Mutations in a nanobody directed against a YafQ family toxin

The target was a type II toxin-antitoxin system YafQ family toxin from Actinomycetota.

Target sequence: MLRVAYTAKFQRDVKRLKKKHYDLGPLEALIDLVAQNTPEALEELRRRHNMHDLKGEWSGSRECHVANAGDWLVIWRDEDTFVIFQRTGSHDDLFR

Starting nanobody, numbered sequentially along the chain: EVQLVESGGGLVQAGGSLRLSCVASGIDISFNLLAWYRQPPGNERDWVATIFLRTTTYADSVKGRFTVSRDNAKNTLYLQMNSLEPEDTATYYCWDDLNEIWGQGTLVTVSS

This is the structural model for those sequences.
């Protein structure tokens, strides 16, 4: 189980999603899955959440889809012994 | 005015329990990363517990005895402290990580 950190921007993104009346349950489940860092959890992230590495200015970060469908993304950075959640929201919110 | 106000501190016998509250006014702390810290007399401020969404974490010295929780509708953070020992004597502070705001503190004194 990895230690987890959250950027100020991630916290603001969560509040924006709450204002839009998102059910945060799937996000909470995804955070737990990323923190597990087991082979099984990583396989589920790849298979069901389309996890992949980002490039360019986001090099070193990973992205996945929160609920296998729709336009709800999470971006985090891996730091050997912990993960830092950086952003969450729609593709337009994050990459515009 | 933006502030965090802790309450629930006091004098308690070793082995006893207390429940601390931290109420925010002037800001919405719902869904923010929130934490409890404590400062023993004459010492530095030490981390106690953190809560974000449904995830809680604790310092080793308080695991199994303390429970952090929150009520987003009441804009309030809680710390349930059980099996208190004299070394838990400290001023307890709440922390809102997003806004970088400390509460004013509430004193807990545990007597033997």
């Amino acid at each position: 189980m990895l230690r987890v950190a959250y950027t100020a921007k991630f916290q603001r993104d969560v509040k924006r999603l709450k204002k839009k009346h998102y059910d945060l349950g799937p996000l909470e489940a995804l955070i737990d899955l990323v923190a597990q860092n087991t082979p099984e959890a990583l396989e589920e992230l790849r298979r069901r959440h389309n996890m992949h590495d980002l490039k360019g200015e986001w090099s070193g970060s990973r992205e996945c889809h929160v609920a296998n469908a729709g336009d709800w993304l999470v971006i985090w950075r891996d730091e050997d012994t912990f993960v830092i959640f950086q952003r969450t929201g729609s593709h337009d919110d994050l990459f515009r | 005015e933006v502030q965090l106000v802790e309450s629930g501190g006091g004098l308690v016998q070793a082995g006893g329990s207390l429940r601390l509250s931290c109420v925010a006014s002037g800001i919405d702390i719902s869904f923010n990363l929130l934490a409890w810290y404590r400062q023993p007399p004459g010492n530095e401020r030490d981390w106690v517990a953190t809560i974000f969404l449904r995830t809680t974490t604790y310092a080793d010295s308080v695991k199994g005895r303390f429970t952090v929780s929150r009520d987003n509708a009441k804009n309030t953070l809680y710390l349930q402290m059980n099996s208190l020992e004299p070394e838990d004597t400290a001023t307890y502070y709440c922390w809102d990580d997003l806004n970088e705001i400390w509460g004013q503190g509430t004193l807990v004194t545990v007597s033997s």

All structures and binding outcomes described here were computed, not measured.

Mutant 1. N32Q, L33W and L98T together were predicted to weaken binding greatly. In the starting binder, Asn32 (CDR1) hydrogen-bonded to target Lys15, Leu33 (CDR1) lay against Tyr6 with a backbone hydrogen bond to Gln11, and Leu98 (CDR3) covered Ala8, Gln11 and Arg12. The mutant could not be placed reliably on the target. Tryptophan may have crowded the site, but its effect was not isolated.

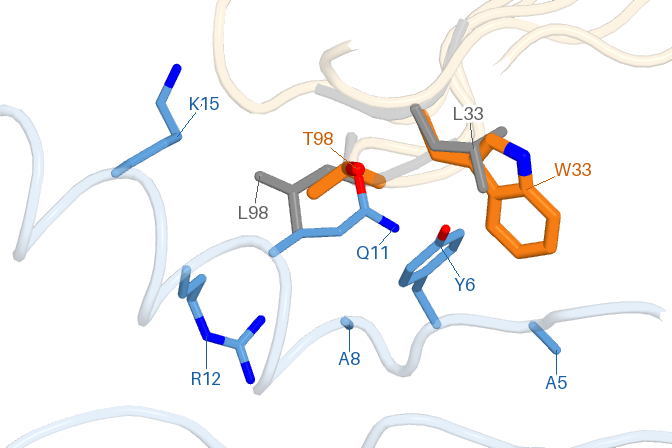
L98T and L33W laid onto the earlier design's pose near target Tyr6, Ala8 and Gln11, with old side chains gray, new ones orange and target residues blue. The close-ups each come from a single predicted structure, whose polar contacts are dashed; some don't hold up in repeat predictions, and the text doesn't count them.

Mutant 2. The affinity of the S30Q/N32W/F52Y mutant was estimated to be far below that of the current lead, still the starting design. Binder Ser30 (CDR1) and Asn32 had both hydrogen-bonded to target Lys15, while Phe52 (CDR2) rested on Tyr6, Phe10 and Gln11. All three replacements were larger, and no dependable bound arrangement emerged to show which mattered.

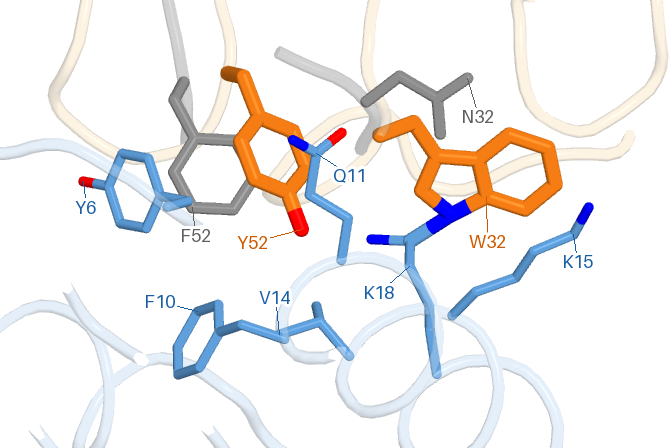
F52Y and N32W near target Tyr6, Phe10, Gln11 and Lys15.

Mutant 3. After R54K, the binder was expected to match the current lead in affinity. Arg54 (CDR2) had leaned on target Glu28 and formed a salt bridge with Asp32. Lysine kept the Glu28 contact and paired its charge with that residue instead, apparently an even exchange on this acidic stretch of helix. The mutation was not retained.

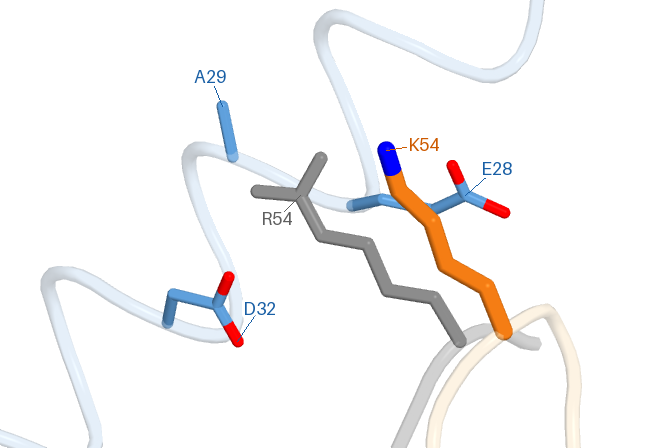
R54K beside target Glu28, Ala29 and Asp32.

Mutant 4. S30I, N32S and F52Y yielded a binder modelled to grip the target much less firmly than the current lead. The mutations again touched the hydrogen bonds to target Lys15 and the aromatic contact with Tyr6 and Phe10, and the binding geometry was again unresolved. Since residue 32 became smaller here, bulk at that position could not explain both results.

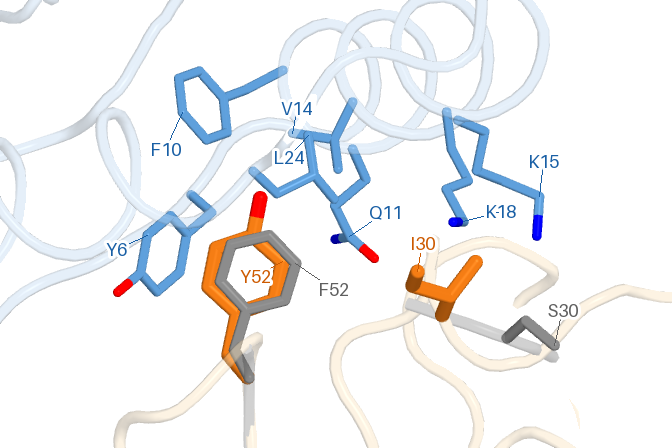
F52Y and S30I laid onto the earlier design's pose near target Tyr6, Phe10 and Lys15.

Mutant 5. The S30L mutation compromised predicted affinity. Leucine preserved the backbone hydrogen bond to target Lys15, and binder Arg54 gained a salt bridge with Glu28, so the contacts did not explain the decline.

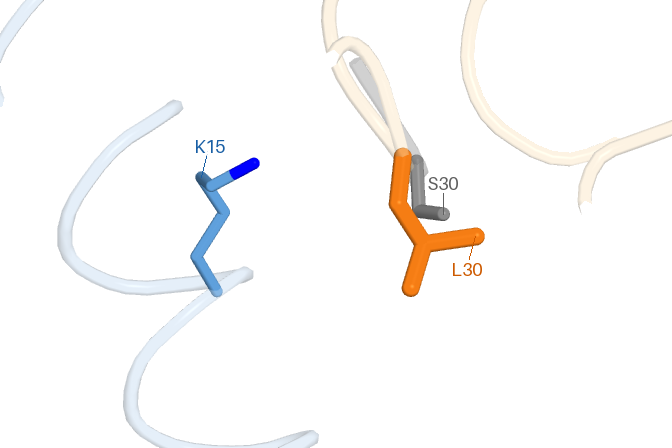
S30L beside target Lys15.

Mutant 6. For the D28W mutant, modelled binding probably deteriorated. Binder Asp28 (CDR1) had held target Lys15 through a salt bridge and a backbone hydrogen bond. With tryptophan the nanobody shifted, and residues 28, 30 and 32 hydrogen-bonded to target Lys18 instead. The negative charge may have helped keep CDR1 aligned on Lys15.

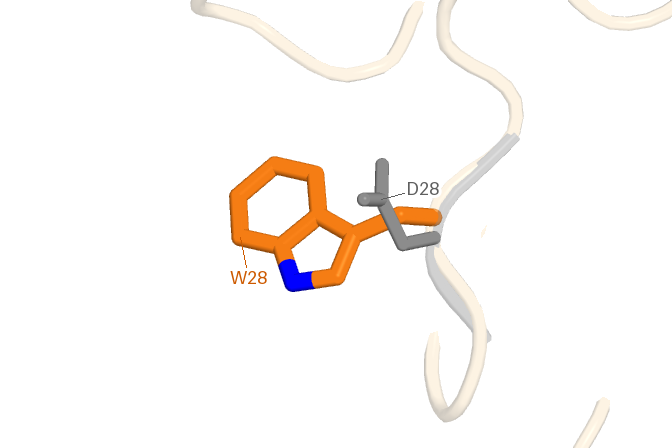
D28W, with the old binder laid onto the new pose and no target residue close enough to be drawn.

Mutant 7. F52Y, L53V and L98V were predicted to weaken binding sharply. In a displaced complex, binder Tyr52 retained target Tyr6 and Gln11 but lost Phe10. Residue 53 (CDR2) moved from Glu28 to Tyr6, residue 98 left the Ala8 patch for Lys18, and binder Asp28 and Ser30 released Lys15. The added hydroxyl at 52 may fit poorly beside nonpolar Phe10, although the valines could also have contributed.

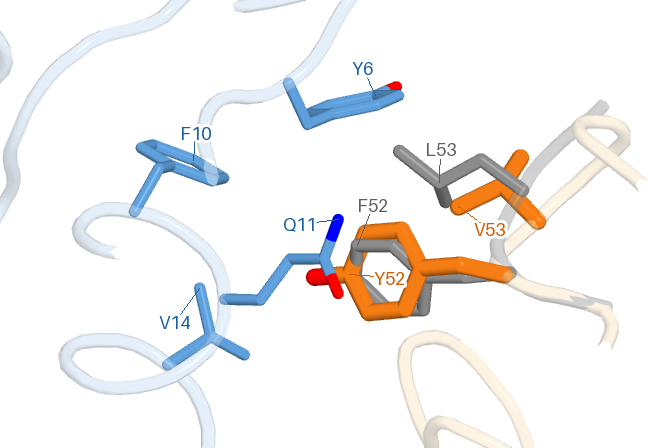
F52Y and L53V near target Tyr6, Phe10 and Gln11, with the old binder laid onto the new pose.

Mutant 8. The affinity of the N32D/L53I/R54S mutant was estimated to be lower than that of the current lead. Binder Ile53 added target Ile31 to its Glu28 contact, while Ser54 offered only a hydrogen bond to target Asp32 in place of a salt bridge. The new aspartate in CDR1 paired with Lys18, and the loop slid away from Lys15, as it had in other weakened mutants.

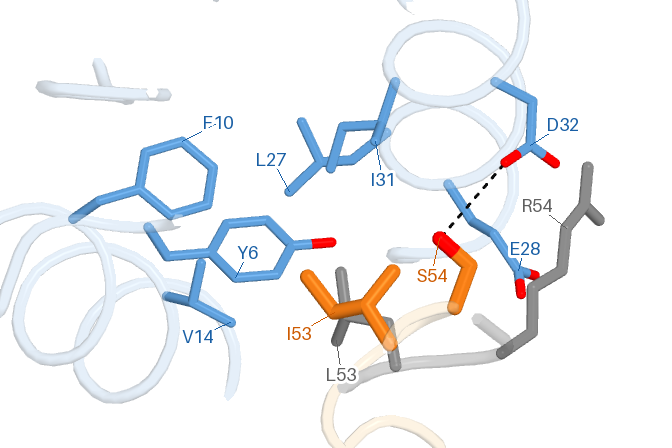
L53I and R54S near target Glu28, Ile31 and Asp32.

Mutant 9. After D28T, D97N and L98I, the binder was expected to show a large loss in affinity relative to the current lead. Binder Thr28 hydrogen-bonded to target Lys18, with no salt bridge to Lys15. In CDR3, residue 97 traded its hydrogen bond to Gln11 for a backbone bond to Lys15, and Ile98 moved onto Lys15 and Lys18. As with D28W, removal of the charge at 28 accompanied a repositioned nanobody.

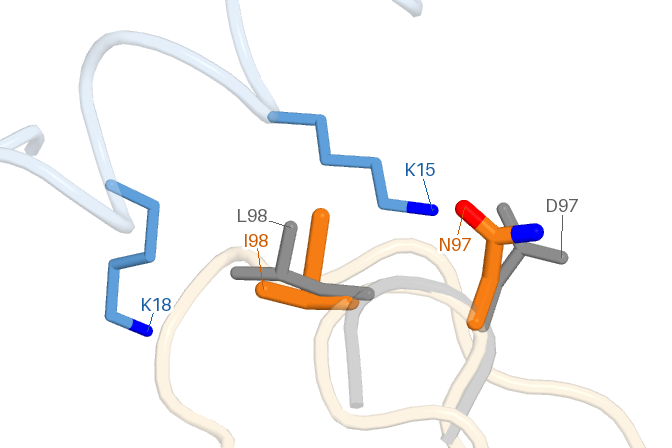
L98I and D97N near target Lys15 and Lys18, with the old binder laid onto the new pose.

Mutant 10. T55R yielded a binder modelled to grip the target more firmly than the current lead. Thr55 (CDR2) had only grazed target Tyr6 and Asp32. Arginine lay along Ile31 and formed a salt bridge with Asp32, suggesting that its long aliphatic stem and charged tip suited these neighbouring nonpolar and acidic residues. Binder Arg54 gained a salt bridge with Glu28, while Phe31 lost contact with Leu24. This mutant became the current lead.

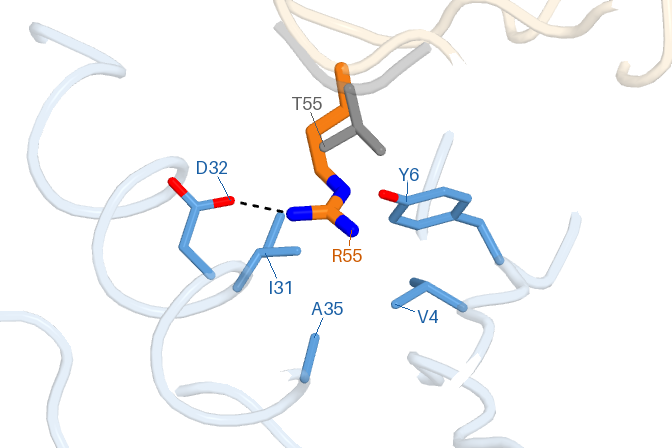
T55R among target Val4, Tyr6, Ile31 and Asp32.

Mutant 11. The L53N mutation severely compromised predicted affinity. Binder Leu53 had rested against target Glu28, close to several hydrophobic side chains, and with asparagine no trustworthy complex was obtained. Because the two residues are similar in size, the likely cause was a polar amide in a largely nonpolar setting.

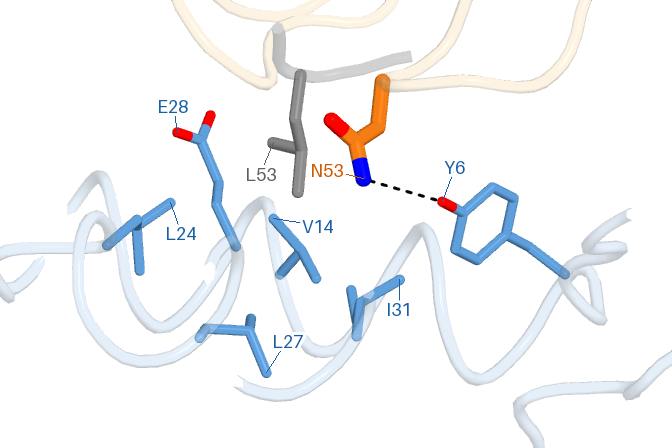
L53N near target Val14, Leu24, Glu28 and Ile31.

Mutant 12. For the L33A/T57E/D97N mutant, modelled binding probably improved. Binder Ala33 kept both the contact with target Tyr6 and the backbone hydrogen bond to Gln11. Thr57 (CDR2) had made no persistent contact, whereas glutamate lay against Arg3 and hydrogen-bonded to the Val4 backbone. Asn97 gave up the hydrogen bond to Gln11 and only brushed the target.

Elsewhere, framework Trp47 met target Arg3 and binder Leu53 reached Val14 and Leu24, while the Ser30 bond to Lys15 and the Leu98 contact with Arg12 disappeared. A smaller residue 33 may have let the nanobody settle closer as Glu57 engaged the target strand, but their contributions were not separated. All three mutations joined T55R in the current lead.

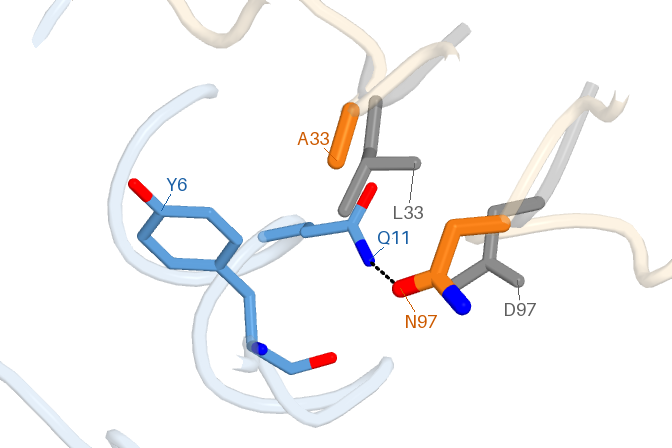
L33A and D97N beside target Tyr6 and Gln11.

Mutant 13. A33P, F52Y and E57R were predicted to weaken binding substantially. The nanobody bound in a different orientation, with neither Pro33 nor Arg57 in sustained contact, and Tyr52 missed target Phe10 and Val14. Proline lacks a backbone amide hydrogen, and arginine would bring like charge toward target Arg3; either could have added to the effect of the tyrosine.

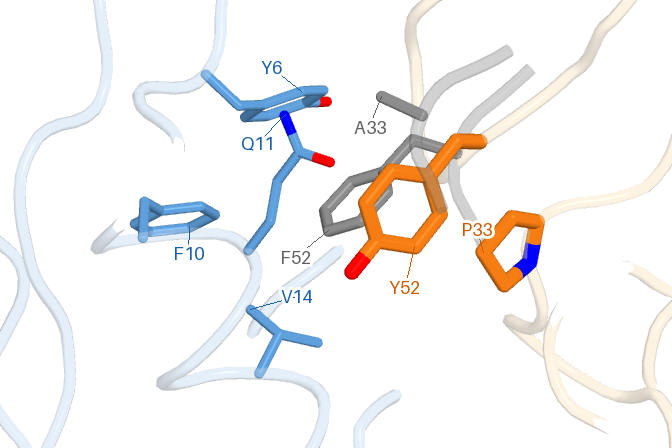
F52Y and A33P near target Tyr6, Phe10, Gln11 and Val14.

Mutant 14. The affinity of the F31W/F52L/L98A mutant was estimated to be far lower than that of the current lead. Binder Trp31 (CDR1) stayed on target Lys18 and added a backbone hydrogen bond to Gln11. Ala98 lost Ala8 but bonded through its backbone to Arg12. Leu52 kept only Tyr6, abandoning Phe10, Gln11 and Val14, and this lost packing plausibly outweighed the new hydrogen bonds.

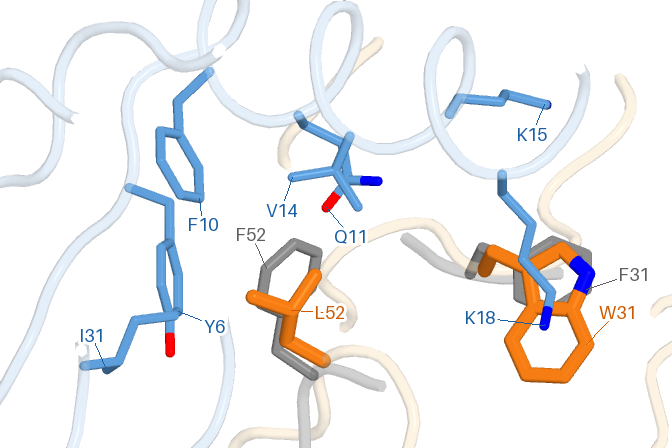
F52L and F31W near target Tyr6, Phe10, Val14 and Lys18.

Mutant 15. After R55K, the binder was expected to lose affinity relative to the current lead. Lysine preserved the salt bridge with target Asp32 and the Ile31 contact, and also touched Glu28. It lacked the Val4 contact and the hydrogen bond to Tyr6 that arginine made in the lead. Positive charge alone therefore seemed insufficient, with the broader guanidinium group better able to link the target's helix and strand.

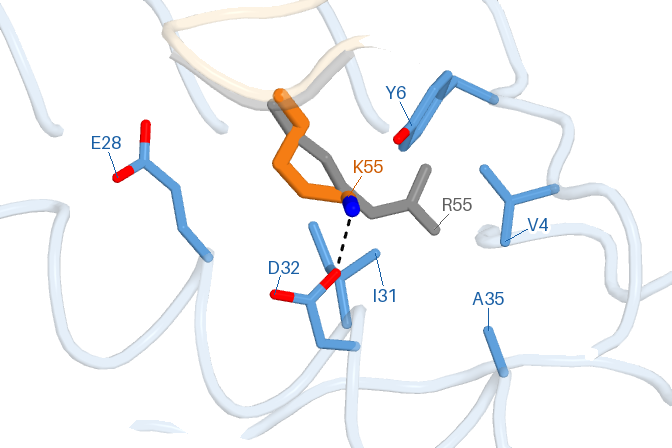
R55K among target Val4, Tyr6, Ile31 and Asp32.

Mutant 16. A33Q, E57W and L98G yielded a binder modelled to grip the target far less firmly than the current lead. The original residues had engaged target Tyr6 and Gln11, the Arg3–Val4 strand, and the Ala8 patch, respectively. The mutant's placement was too uncertain to assign contacts. Added bulk at 33, loss of the carboxylate at 57 and removal of the side chain at 98 were all possible causes.

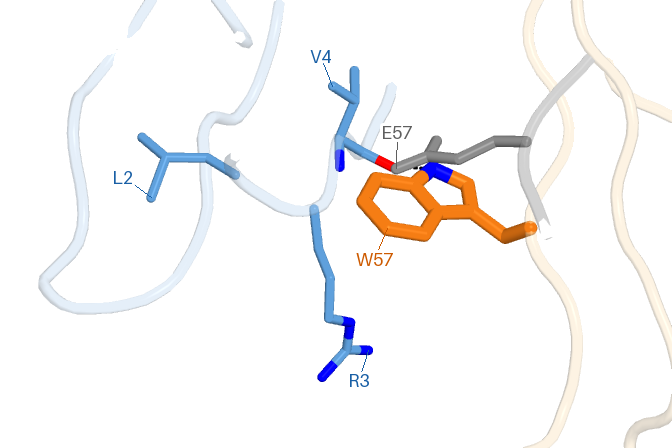
E57W beside target Leu2, Arg3 and Val4.

Mutant 17. The L53V, R54H and R55Y mutations together spared predicted affinity. Binder Val53 kept target Leu24 and Glu28 but lost Val14, His54 hydrogen-bonded to Glu28, and Phe52 gained Ile31. Tyr55 lay against Ile31 and Asp32 and hydrogen-bonded to the latter. In this combination, a large ring with a polar tip apparently stood in for arginine without a salt bridge. The current lead was kept.

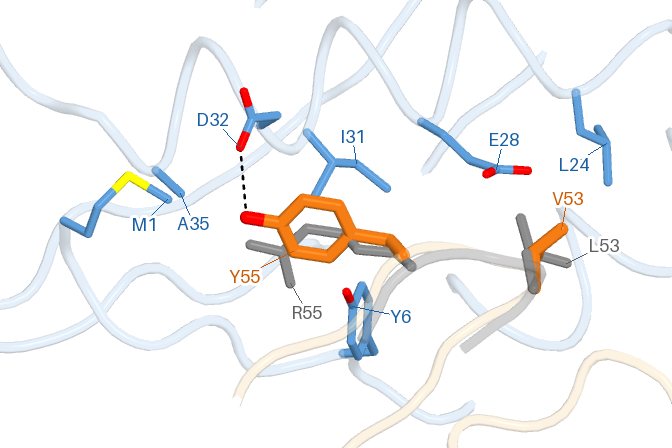
R55Y and L53V near target Leu24, Glu28, Ile31 and Asp32.

Mutant 18. For the A33H/R54N/E57M mutant, modelled binding probably deteriorated markedly. Binder His33 still engaged target Tyr6 and Gln11, and Asn54 hydrogen-bonded to Glu28. Met57 touched Arg3 but lacked the bond to the Val4 backbone. Binder Ser30 regained Lys15, while Trp47 lost Arg3 and Leu53 lost Val14 and Leu24. This reversed much of the rearrangement seen in mutant 12, consistent with a preference for a small residue 33, glutamate at 57, or both.

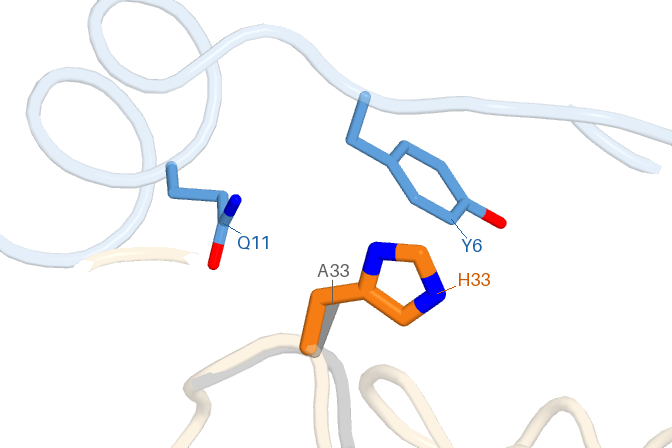
A33H beside target Tyr6 and Gln11.

Mutant 19. L98Q was predicted to have essentially no effect on binding. Glutamine stayed against target Gln11 and replaced leucine's nonpolar contact with Ala8 by a hydrogen bond to its backbone, while binder Ala33 gained contact with Gln11. The site thus seemed to accept a polar side chain of similar reach. The mutation was not retained.

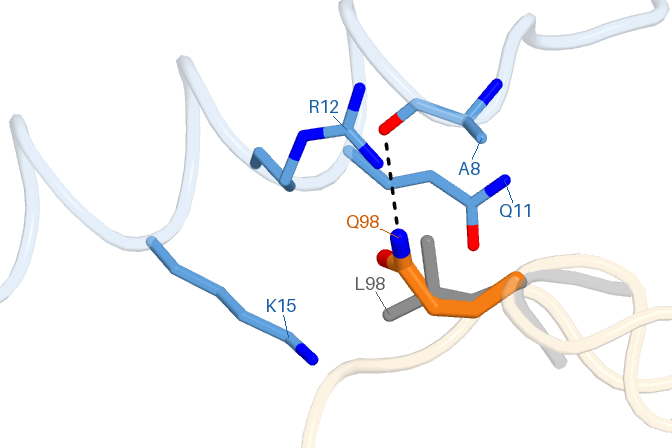
L98Q near target Ala8, Gln11 and Arg12.

The best design overall was mutant 12, which carried L33A, T55R, T57E and D97N. It was predicted to bind better than the starting nanobody, through a confidently modelled interface.

Final sequence: EVQLVESGGGLVQAGGSLRLSCVASGIDISFNALAWYRQPPGNERDWVATIFLRRTEYADSVKGRFTVSRDNAKNTLYLQMNSLEPEDTATYYCWDNLNEIWGQGTLVTVSS

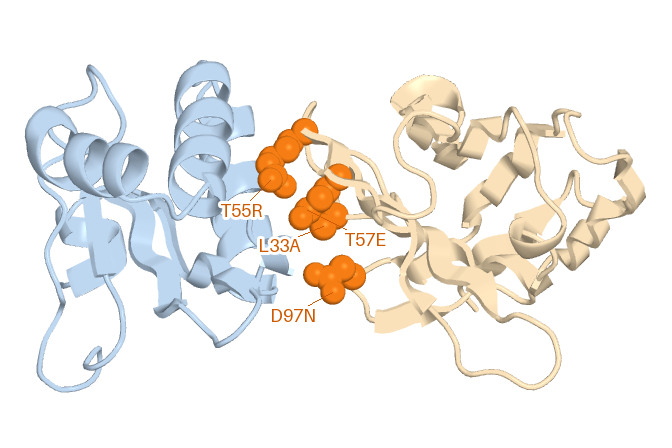
The final complex, with the target pale blue, the binder pale orange and side chains that differ from the start as orange spheres.

The predictions favored an interface carried largely by CDR2: phenylalanine at 52 against target Tyr6, Phe10, Gln11 and Val14, and a hydrophobic residue at 53 toward Leu24 and Glu28. At 55 they favored a long side chain able to cover Ile31 and bond to Asp32, with arginine giving the only predicted gain from a single mutation. Alanine at 33 and glutamate at 57 were favored as part of a combination, with Glu57 and framework Tyr37 and Trp47 gathered around target Arg3. In CDR1, the preferred arrangement kept Phe31 on Lys18 and Asn32 bonded to Lys15. Positions 54 and 98 were more permissive, accepting lysine and glutamine, respectively.

The predictions argued against asparagine at 53, lysine at 55, leucine at 30, tryptophan at 28 and, more generally, changes that slid CDR1's hydrogen bonds from target Lys15 to Lys18. Replacing Phe52, Asn32 or Glu57, or placing a bulky residue or proline at 33, was also disfavored, although these changes were tested only alongside others.